The nanobody covered a mostly helical surface of its target, where hydrophobic side chains lie among charged and polar ones, and reached onto the neighboring loops. The target was a BolA family transcriptional regulator from unclassified Rickettsiales, possibly just one domain of it.

Target sequence: MKIKIYHKLKSFFDPSILEVENESELHKGHSQSPNSGNSHFFVKIKSQKLSNVSKVNGQRMIYDVLSEEMSNEIHALRIKILY

Starting nanobody (VHH): EVQLVESGGGLVQAGESLRLSCAASGSTIANNFVGWYRQPPGKQREGVAAIFVLDITGYAESVKGRFAISKANAKNTVYLQMNSLRPEDTAVYYCKVNKNGRYYWGQGTQVTVSS

Predicted complex (target, then binder):
């Protein structure tokens, strides 16, 4: 899942900085967390495609790219957009 | 309430081109996310190309340089120009729109690329 997220964001946004971290172990056994090991991720991204949009719109663009993963496996996605 | 109808699929030879269309009704495609997705035989549906807010575009790595997404707001239609087609591009192609946080899908159009 981490590699899939990384490749999708890399190809769709052509970022100069991209970091993807799997944070699922921090939530394992939590009542709201599935036990899949692919439930929680952190994304740090810098891209020219995101530089002239609001933070809200930038987060929506990232959710739109990852919409299938969000519907299937990802419960939570933390996003930090670097400008 | 949003309806999407894909067309333009078919059977083609490797190296040929196709242009897919997705006609939208019940919502404008202006200022909304629109995307093309495909489902290869026996595989999960995958994103191919997208137009985001402010007409920013993005592509899956496997199609960069070969596929081009575009839209005509006056016709409320999104297009996918597919050039240099390969057998691996064989899939059902779907368009998708995000309106107010809700995703709407078309019925799909079959693209088959023979070697």
């Amino acid at each position: 899942m981490k590699i899939k997220i990384y490749h999708k964001l890399k190809s769709f946004f052509d970022p100069s900085i991209l970091e993807v971290e799997n944070e699922s172990e921090l939530h394992k056994g939590h009542s709201q967390s599935p036990n899949s090991g692919n439930s929680h991720f952190f994304v740090k991204i810098k891209s020219q495609k995101l530089s002239n949009v609001s933070k809200v719109n930038g987060q929506r663009m990232i959710y739109d790219v990852l919409s299938e993963e969000m519907s299937n496996e990802i419960h939570a996605l933390r996003i930090k957009i670097l400008y | 309430e949003v309806q999407l109808v894909e067309s333009g699929g078919g059977l083609v030879q490797a190296g040929e081109s196709l242009r897919l269309s997705c006609a939208a009704s019940g919502s404008t495609i202006a200022n909304n996310f629109v995307g093309w997705y495909r489902q290869p035989p026996g595989k999960q549906r995958e994103g191919v190309a997208a137009i985001f807010v402010l007409d920013i575009t993005g592509y899956a790595e496997s199609v960069k340089g070969r596929f081009a997404i575009s839209k005509a707001n006056a016709k409320n239609t999104v297009y996918l120009q597919m050039n240099s087609l390969r057998p691996e591009d064989t899939a059902v192609y779907y368009c998708k729109v995000n309106k107010n946080g809700r995703y709407y899908w078309g019925q799909g159009t079959q693209v088959t690329v023979s070697s």

Nothing here was measured: the structures were computed, and each change in binding reflects how a structure prediction model rated that variant's interface. Residues are numbered sequentially along each chain, without an antibody scheme. All swaps were in the nanobody, and target residues are labelled as such. Each candidate was built on and compared with the best design so far, called the reference.

## Candidate 1: F33N, Y59L

In CDR1, F33 lay against target D64, while Y59 in CDR2 grazed target S11 and F12. Predicted binding was stronger, and this became the reference. N33 hydrogen-bonded to target D64, and the backbone of L59 to target S11. An amide plausibly suited the carboxylate better than a phenyl ring, though either swap could have helped.

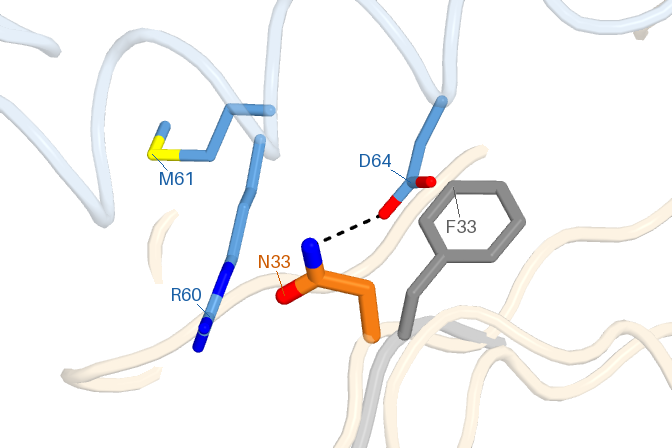
F33N beside target R60, M61 and D64, with the old side chain gray, the new one orange and the target blue. Each close-up shows one of several predicted models, with close polar atoms joined by dashes; some don't hold up in repeat predictions, and the text doesn't count them.

## Candidate 2: A30G, G58V, L59Y

A30 in CDR1 had no steady contact, G58 in CDR2 skimmed target F12 and K49, and L59 bonded to target S11. The modelled interaction got far weaker. V58 pressed on target F12, F13 and K49, but Y59 lacked the backbone bond, and CDR2 residues A50 and F52 lost hydrophobic contacts. Valine may have wedged the loop away.

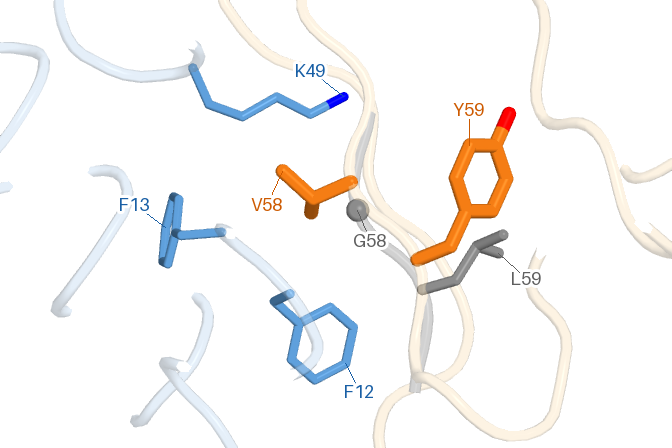
G58V and L59Y with target F12, F13 and K49.

## Candidate 3: L59G, Y103S

L59 held target S11 through its backbone, and Y103 in CDR3 hydrogen-bonded to target D64 and rested on D64 and S67. Predicted binding weakened. G59 kept the backbone bond, but S103 made no lasting contact and N33 lost its bond to target D64. Serine was probably too short to replace the ring.

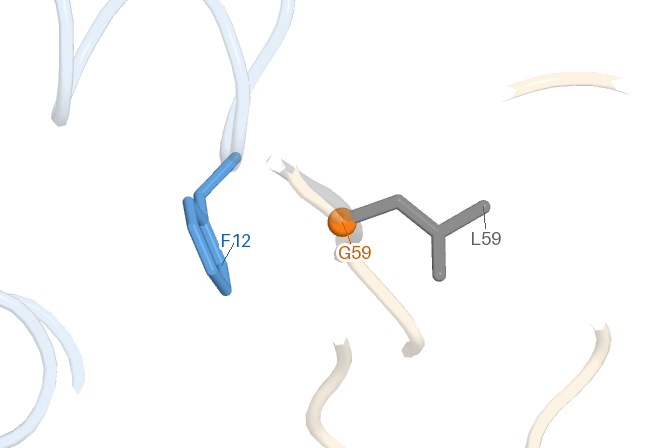
L59G near target F12.

## Candidate 4: F52L, L54F, Y103I

In CDR2, F52 sat on target F13, M61 and V65, and L54 brushed target N52 and V53. Y103 lay over target D64 and S67. Predicted binding was much weaker. The model could not place the nanobody reliably, leaving no contacts to explain why, although removing two interface rings was a plausible cost.

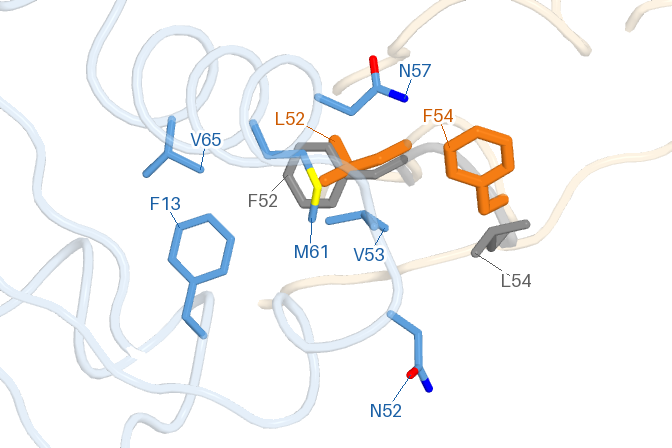
F52L and L54F overlaid on the reference pose, with target F13, N52, V53, M61 and V65.

## Candidate 5: L59Y, N100D

L59 bonded to target S11, while N100 in CDR3 had no regular partner. The modelled interaction got stronger, and both swaps were carried forward. Y59 kept the backbone bond and D100 also lacked a steady partner, so the contacts did not explain the gain.

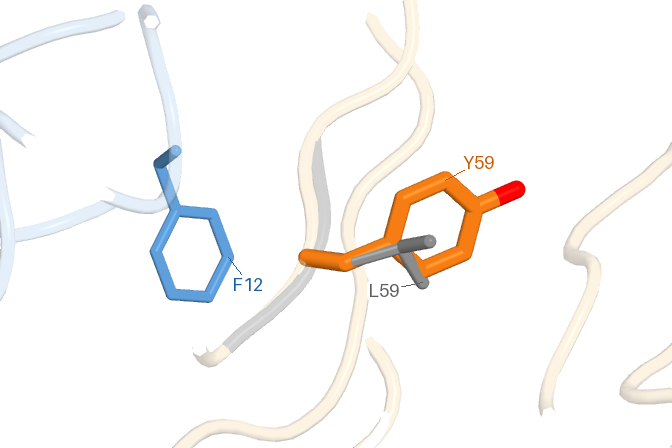
L59Y near target F12.

## Candidate 6: A50V, F52W, T57Y

All three sites were in CDR2: A50 touched target F12, F52 covered target F13, M61 and V65, and T57 made a backbone hydrogen bond to target K49. Weaker binding was predicted. These contacts survived and W52 also reached target F12, but the nanobody's V53 left target V53 and Y103 stopped packing on target D64. The extra bulk may have shifted the fit.

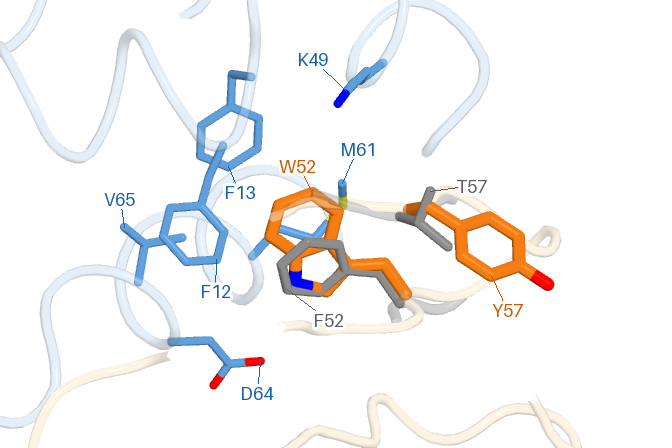
F52W and T57Y with target F12, F13, K49, M61 and V65.

## Candidate 7: N33Y, Y59I

N33 hydrogen-bonded to target D64, and the backbone of Y59 to target S11. The modelled interaction weakened sharply. Y33 merely leaned on target D64, and I59 only grazed target S11 and F12. Framework residue Y37 also lost its bond to the backbone of target D64. Contacts gained elsewhere apparently could not offset the missing hydrogen bonds.

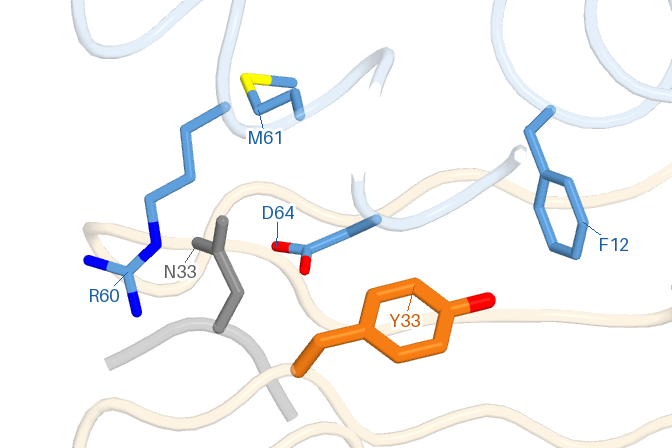
N33Y with target F12, R60, M61 and D64.

## Candidate 8: N33Y, D100N

N33 was again bonded to target D64, and D100 had no stable contact. Predicted binding came out weaker. Y33 replaced the hydrogen bond with packing, and N100 stayed unengaged. This suggested again that a ring at 33 suited the aspartate poorly, though losing the charge at 100 may also have mattered.

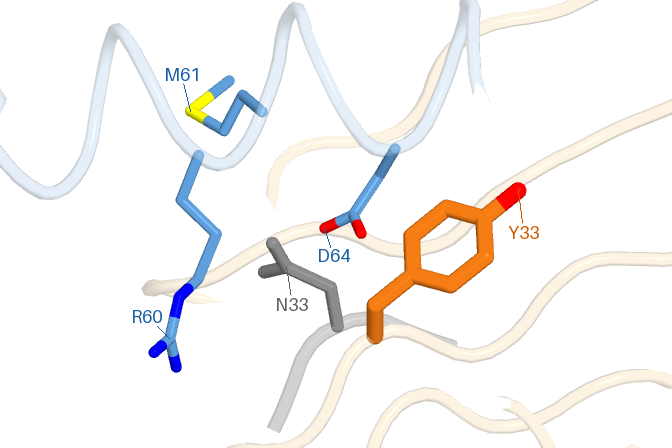
N33Y with target R60, M61 and D64.

## Candidate 9: N33I, V53Y, L54N

N33 bonded to target D64. In CDR2, the nanobody's V53 touched the target's own V53, and L54 skimmed target N52 and V53. Predicted binding was stronger, making this the reference.

I33 packed on target M61 and D64, Y53 spread over target N57, R60 and M61, and N54 hydrogen-bonded to the backbone of target N52. In CDR3, K96 gained a salt bridge to target D64 and D100 gained one to target R60. Better cover of the methionine and the new charge pairs probably outweighed the contacts lost, A50 with target F12 and Y103 with target D64. No swap could be credited alone.

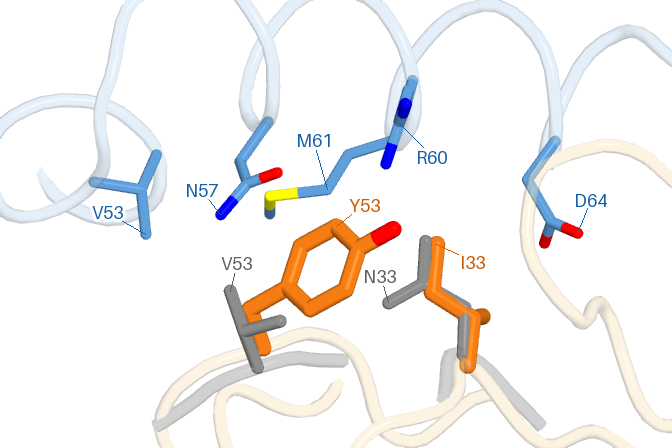
V53Y and N33I with target V53, N57, R60, M61 and D64.

## Candidate 10: I33P, Y53D, D100E

I33 and Y53 shared target M61 and its helical neighbors, and D100 paired with target R60. The modelled interaction became far weaker. P33 and D53 hardly reached the target, E100 formed no salt bridge, and both the N54 hydrogen bond and the K96 bridge to target D64 disappeared. Losing hydrophobic cover and charge pairing together was the likely cause.

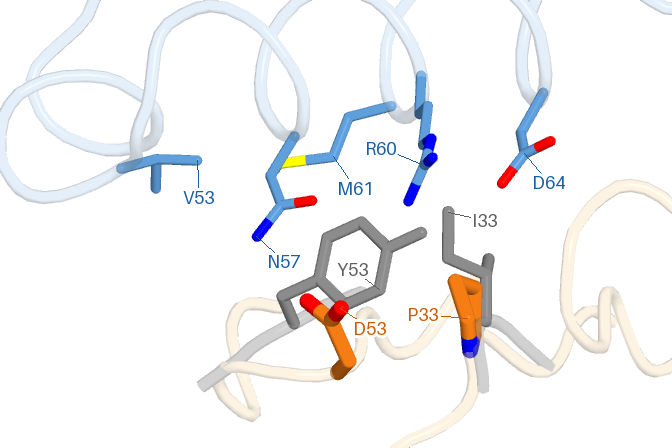
Y53D and I33P with target N57, R60, M61 and D64.

## Candidate 11: Y53F, G58K, N98W

Y53 lay on target N57, R60 and M61, G58 sat close to target F12 and K49, and N98 in CDR3 hydrogen-bonded to target D64. Predicted binding fell steeply, and no dependable pose emerged. Lysine beside target K49 could have been repelled, and tryptophan could have crowded target D64, but both ideas remained conjecture.

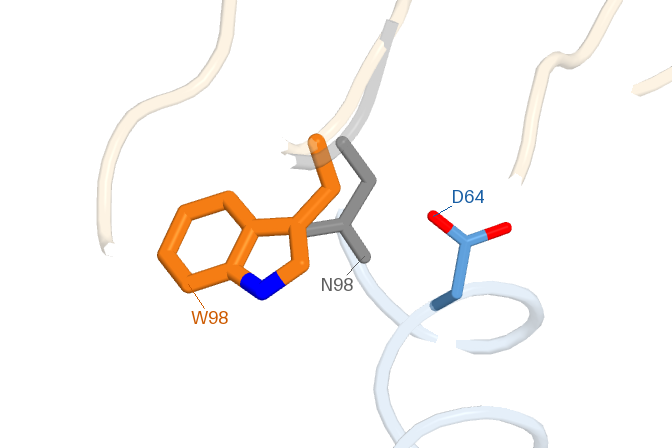
N98W overlaid on the reference pose, beside target D64.

## Candidate 12: I56W, Y59L

I56 in CDR2 rested on target K49 and M61, and Y59 bonded to target S11. The modelled interaction got weaker. L59 kept the backbone bond, while W56 touched target K49 but no longer M61. Since leucine at 59 had been tolerated before, the bulky indole was the likelier problem.

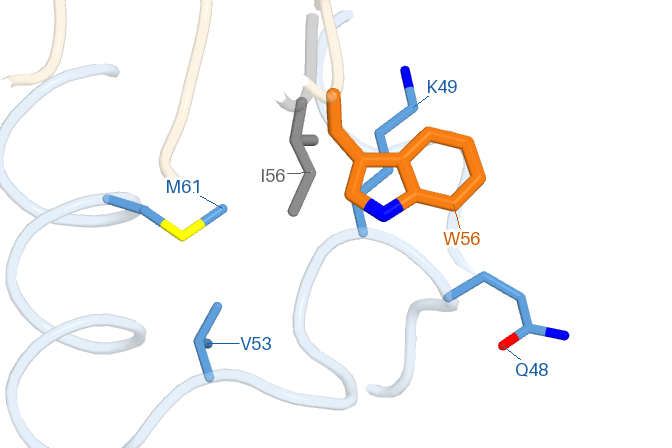
I56W with target Q48, K49, V53 and M61.

## Candidate 13: F52Y, I56V, G58V

F52 covered target F13, M61 and V65, I56 met target K49 and M61, and G58 lightly touched target F12 and K49. Much weaker binding was predicted. Y52 added a hydrogen bond to target D64, V56 kept the isoleucine's partners, and V58 pushed against target F12, F13 and K49. However, I33 left target M61, and Y59 and framework K64 lost contacts with target S11. As in candidate 2, valine at 58 may have pried the surfaces apart.

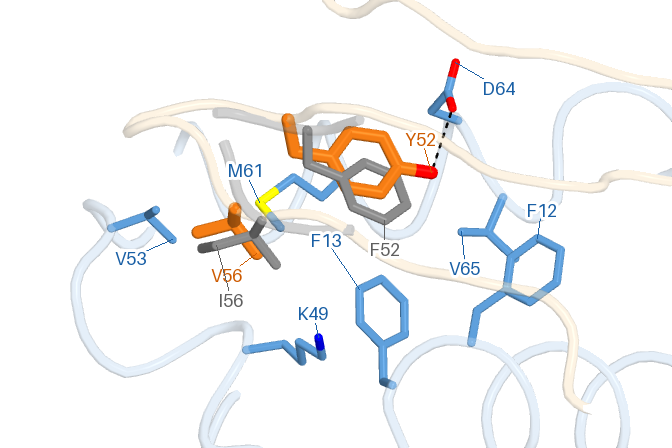
F52Y and I56V with target F13, K49, M61, D64 and V65.

## Candidate 14: F52W, Y53L

F52 occupied the hydrophobic patch around target F13, and Y53 spanned target N57, R60 and M61. Predicted binding was weaker. W52 again added target F12, but L53 retained only target N57, and N54 lost its hydrogen bond. Leucine seemed too small to cover what tyrosine had, and tryptophan may have contributed to the loss.

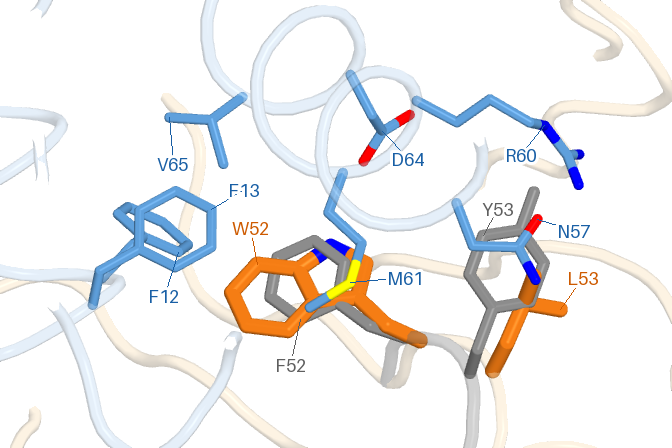
F52W and Y53L with target F12, F13, N57, R60 and M61.

## Candidate 15: I56V, T57M, Y103F

I56 touched target K49 and M61, T57 bonded to target K49, and Y103 rested on target S67. Predicted binding was essentially unchanged, and the reference stayed. Each new residue kept its predecessor's contacts, though N98 stopped packing on target D64. The tolerance made chemical sense: valine resembles isoleucine, position 57 bonded through its backbone, and the hydroxyl of Y103 no longer had a target partner.

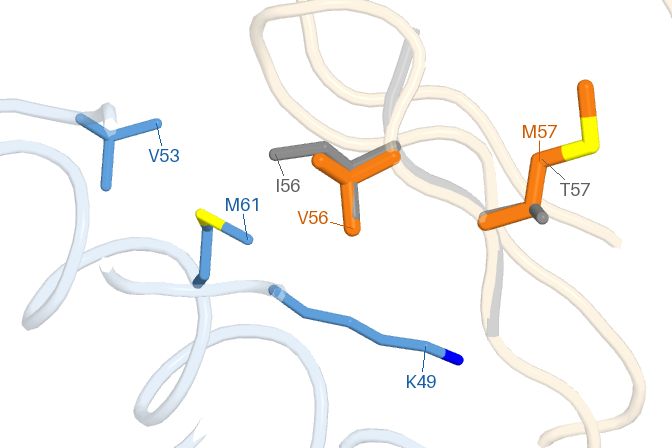
I56V and T57M with target K49, V53 and M61.

## Candidate 16: F52H, Y53D

The adjacent rings of F52 and Y53 covered target M61 and the residues around it. The modelled interaction was far weaker, with no trustworthy placement of the nanobody. Smaller, more polar side chains presumably suited this largely hydrophobic area poorly.

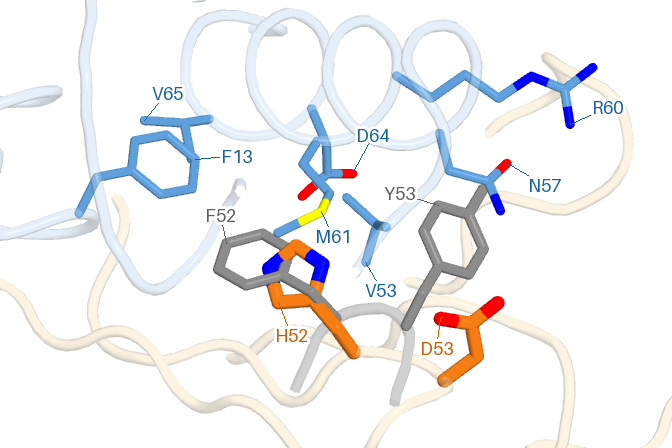
F52H and Y53D overlaid on the reference pose, with target F13, N57, R60, M61 and V65.

## Candidate 17: F52Y, Y53E

F52 contacted target F13, M61 and V65, and Y53 contacted target N57, R60 and M61. Predicted binding weakened. Y52 lost target V65, and N54 lost its bond to target N52. E53 hydrogen-bonded to target N57 but neither paired with R60 nor covered M61, so the new polar contact apparently did not repay the lost packing.

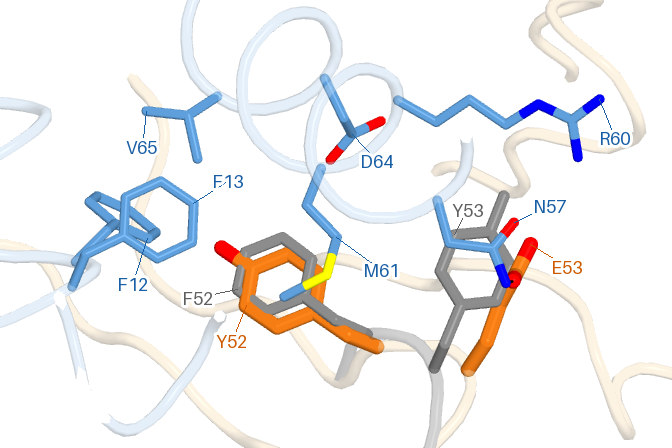
F52Y and Y53E with target F13, N57, R60, M61 and V65.

## Candidate 18: F52M, G58S, Y59F

F52 lay on target F13, M61 and V65, G58 skimmed target F12 and K49, and Y59 bonded to target S11. The modelled interaction got much weaker, and the pose was too uncertain to read. Losing the ring at 52 and adding a side chain at 58 were both plausible causes.

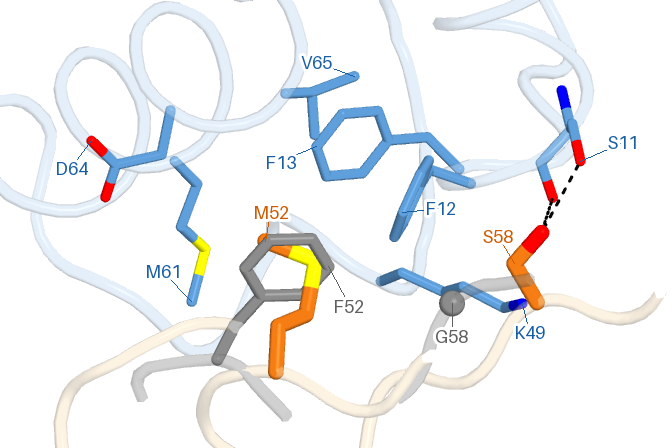
F52M and G58S overlaid on the reference pose, with target F12, F13, K49, M61 and V65.

## The resulting design

Candidate 9 was the best overall. It differed from the start by F33I, V53Y, L54N and N100D, its interface was confidently modelled, and its predicted binding was far stronger than the starting nanobody's.

Final sequence: EVQLVESGGGLVQAGESLRLSCAASGSTIANNIVGWYRQPPGKQREGVAAIFYNDITGYAESVKGRFAISKANAKNTVYLQMNSLRPEDTAVYYCKVNKDGRYYWGQGTQVTVSS

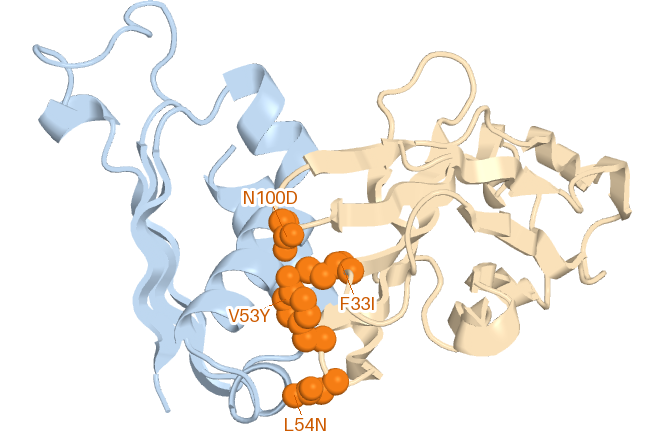
The whole final complex, with the target pale blue, the nanobody pale orange and the side chains that differ from the start as orange spheres.

## What the target wanted

The predictions favored hydrophobic cover around target M61: phenylalanine at nanobody position 52, which also met target F13 and V65, tyrosine at 53, isoleucine at 33, and isoleucine or valine at 56. Around that core they favored polar partners, namely N54 for the backbone of target N52, K96 and N98 for target D64, and D100 for target R60. The framework added salt bridges from R45 to target E68 and from K64 to target D14.

Positions 57 and 59 bonded through their backbones to target K49 and S11 and allowed some variety, while tyrosine or phenylalanine served at 103. Every candidate that replaced F52 or Y53, or put a side chain on G58, had weaker predicted binding, the G58 variants by a wide margin. Tyrosine or proline at 33 and tryptophan at 56 also looked best avoided. Because swaps always came in groups, these preferences were inferences, firmest where they recurred.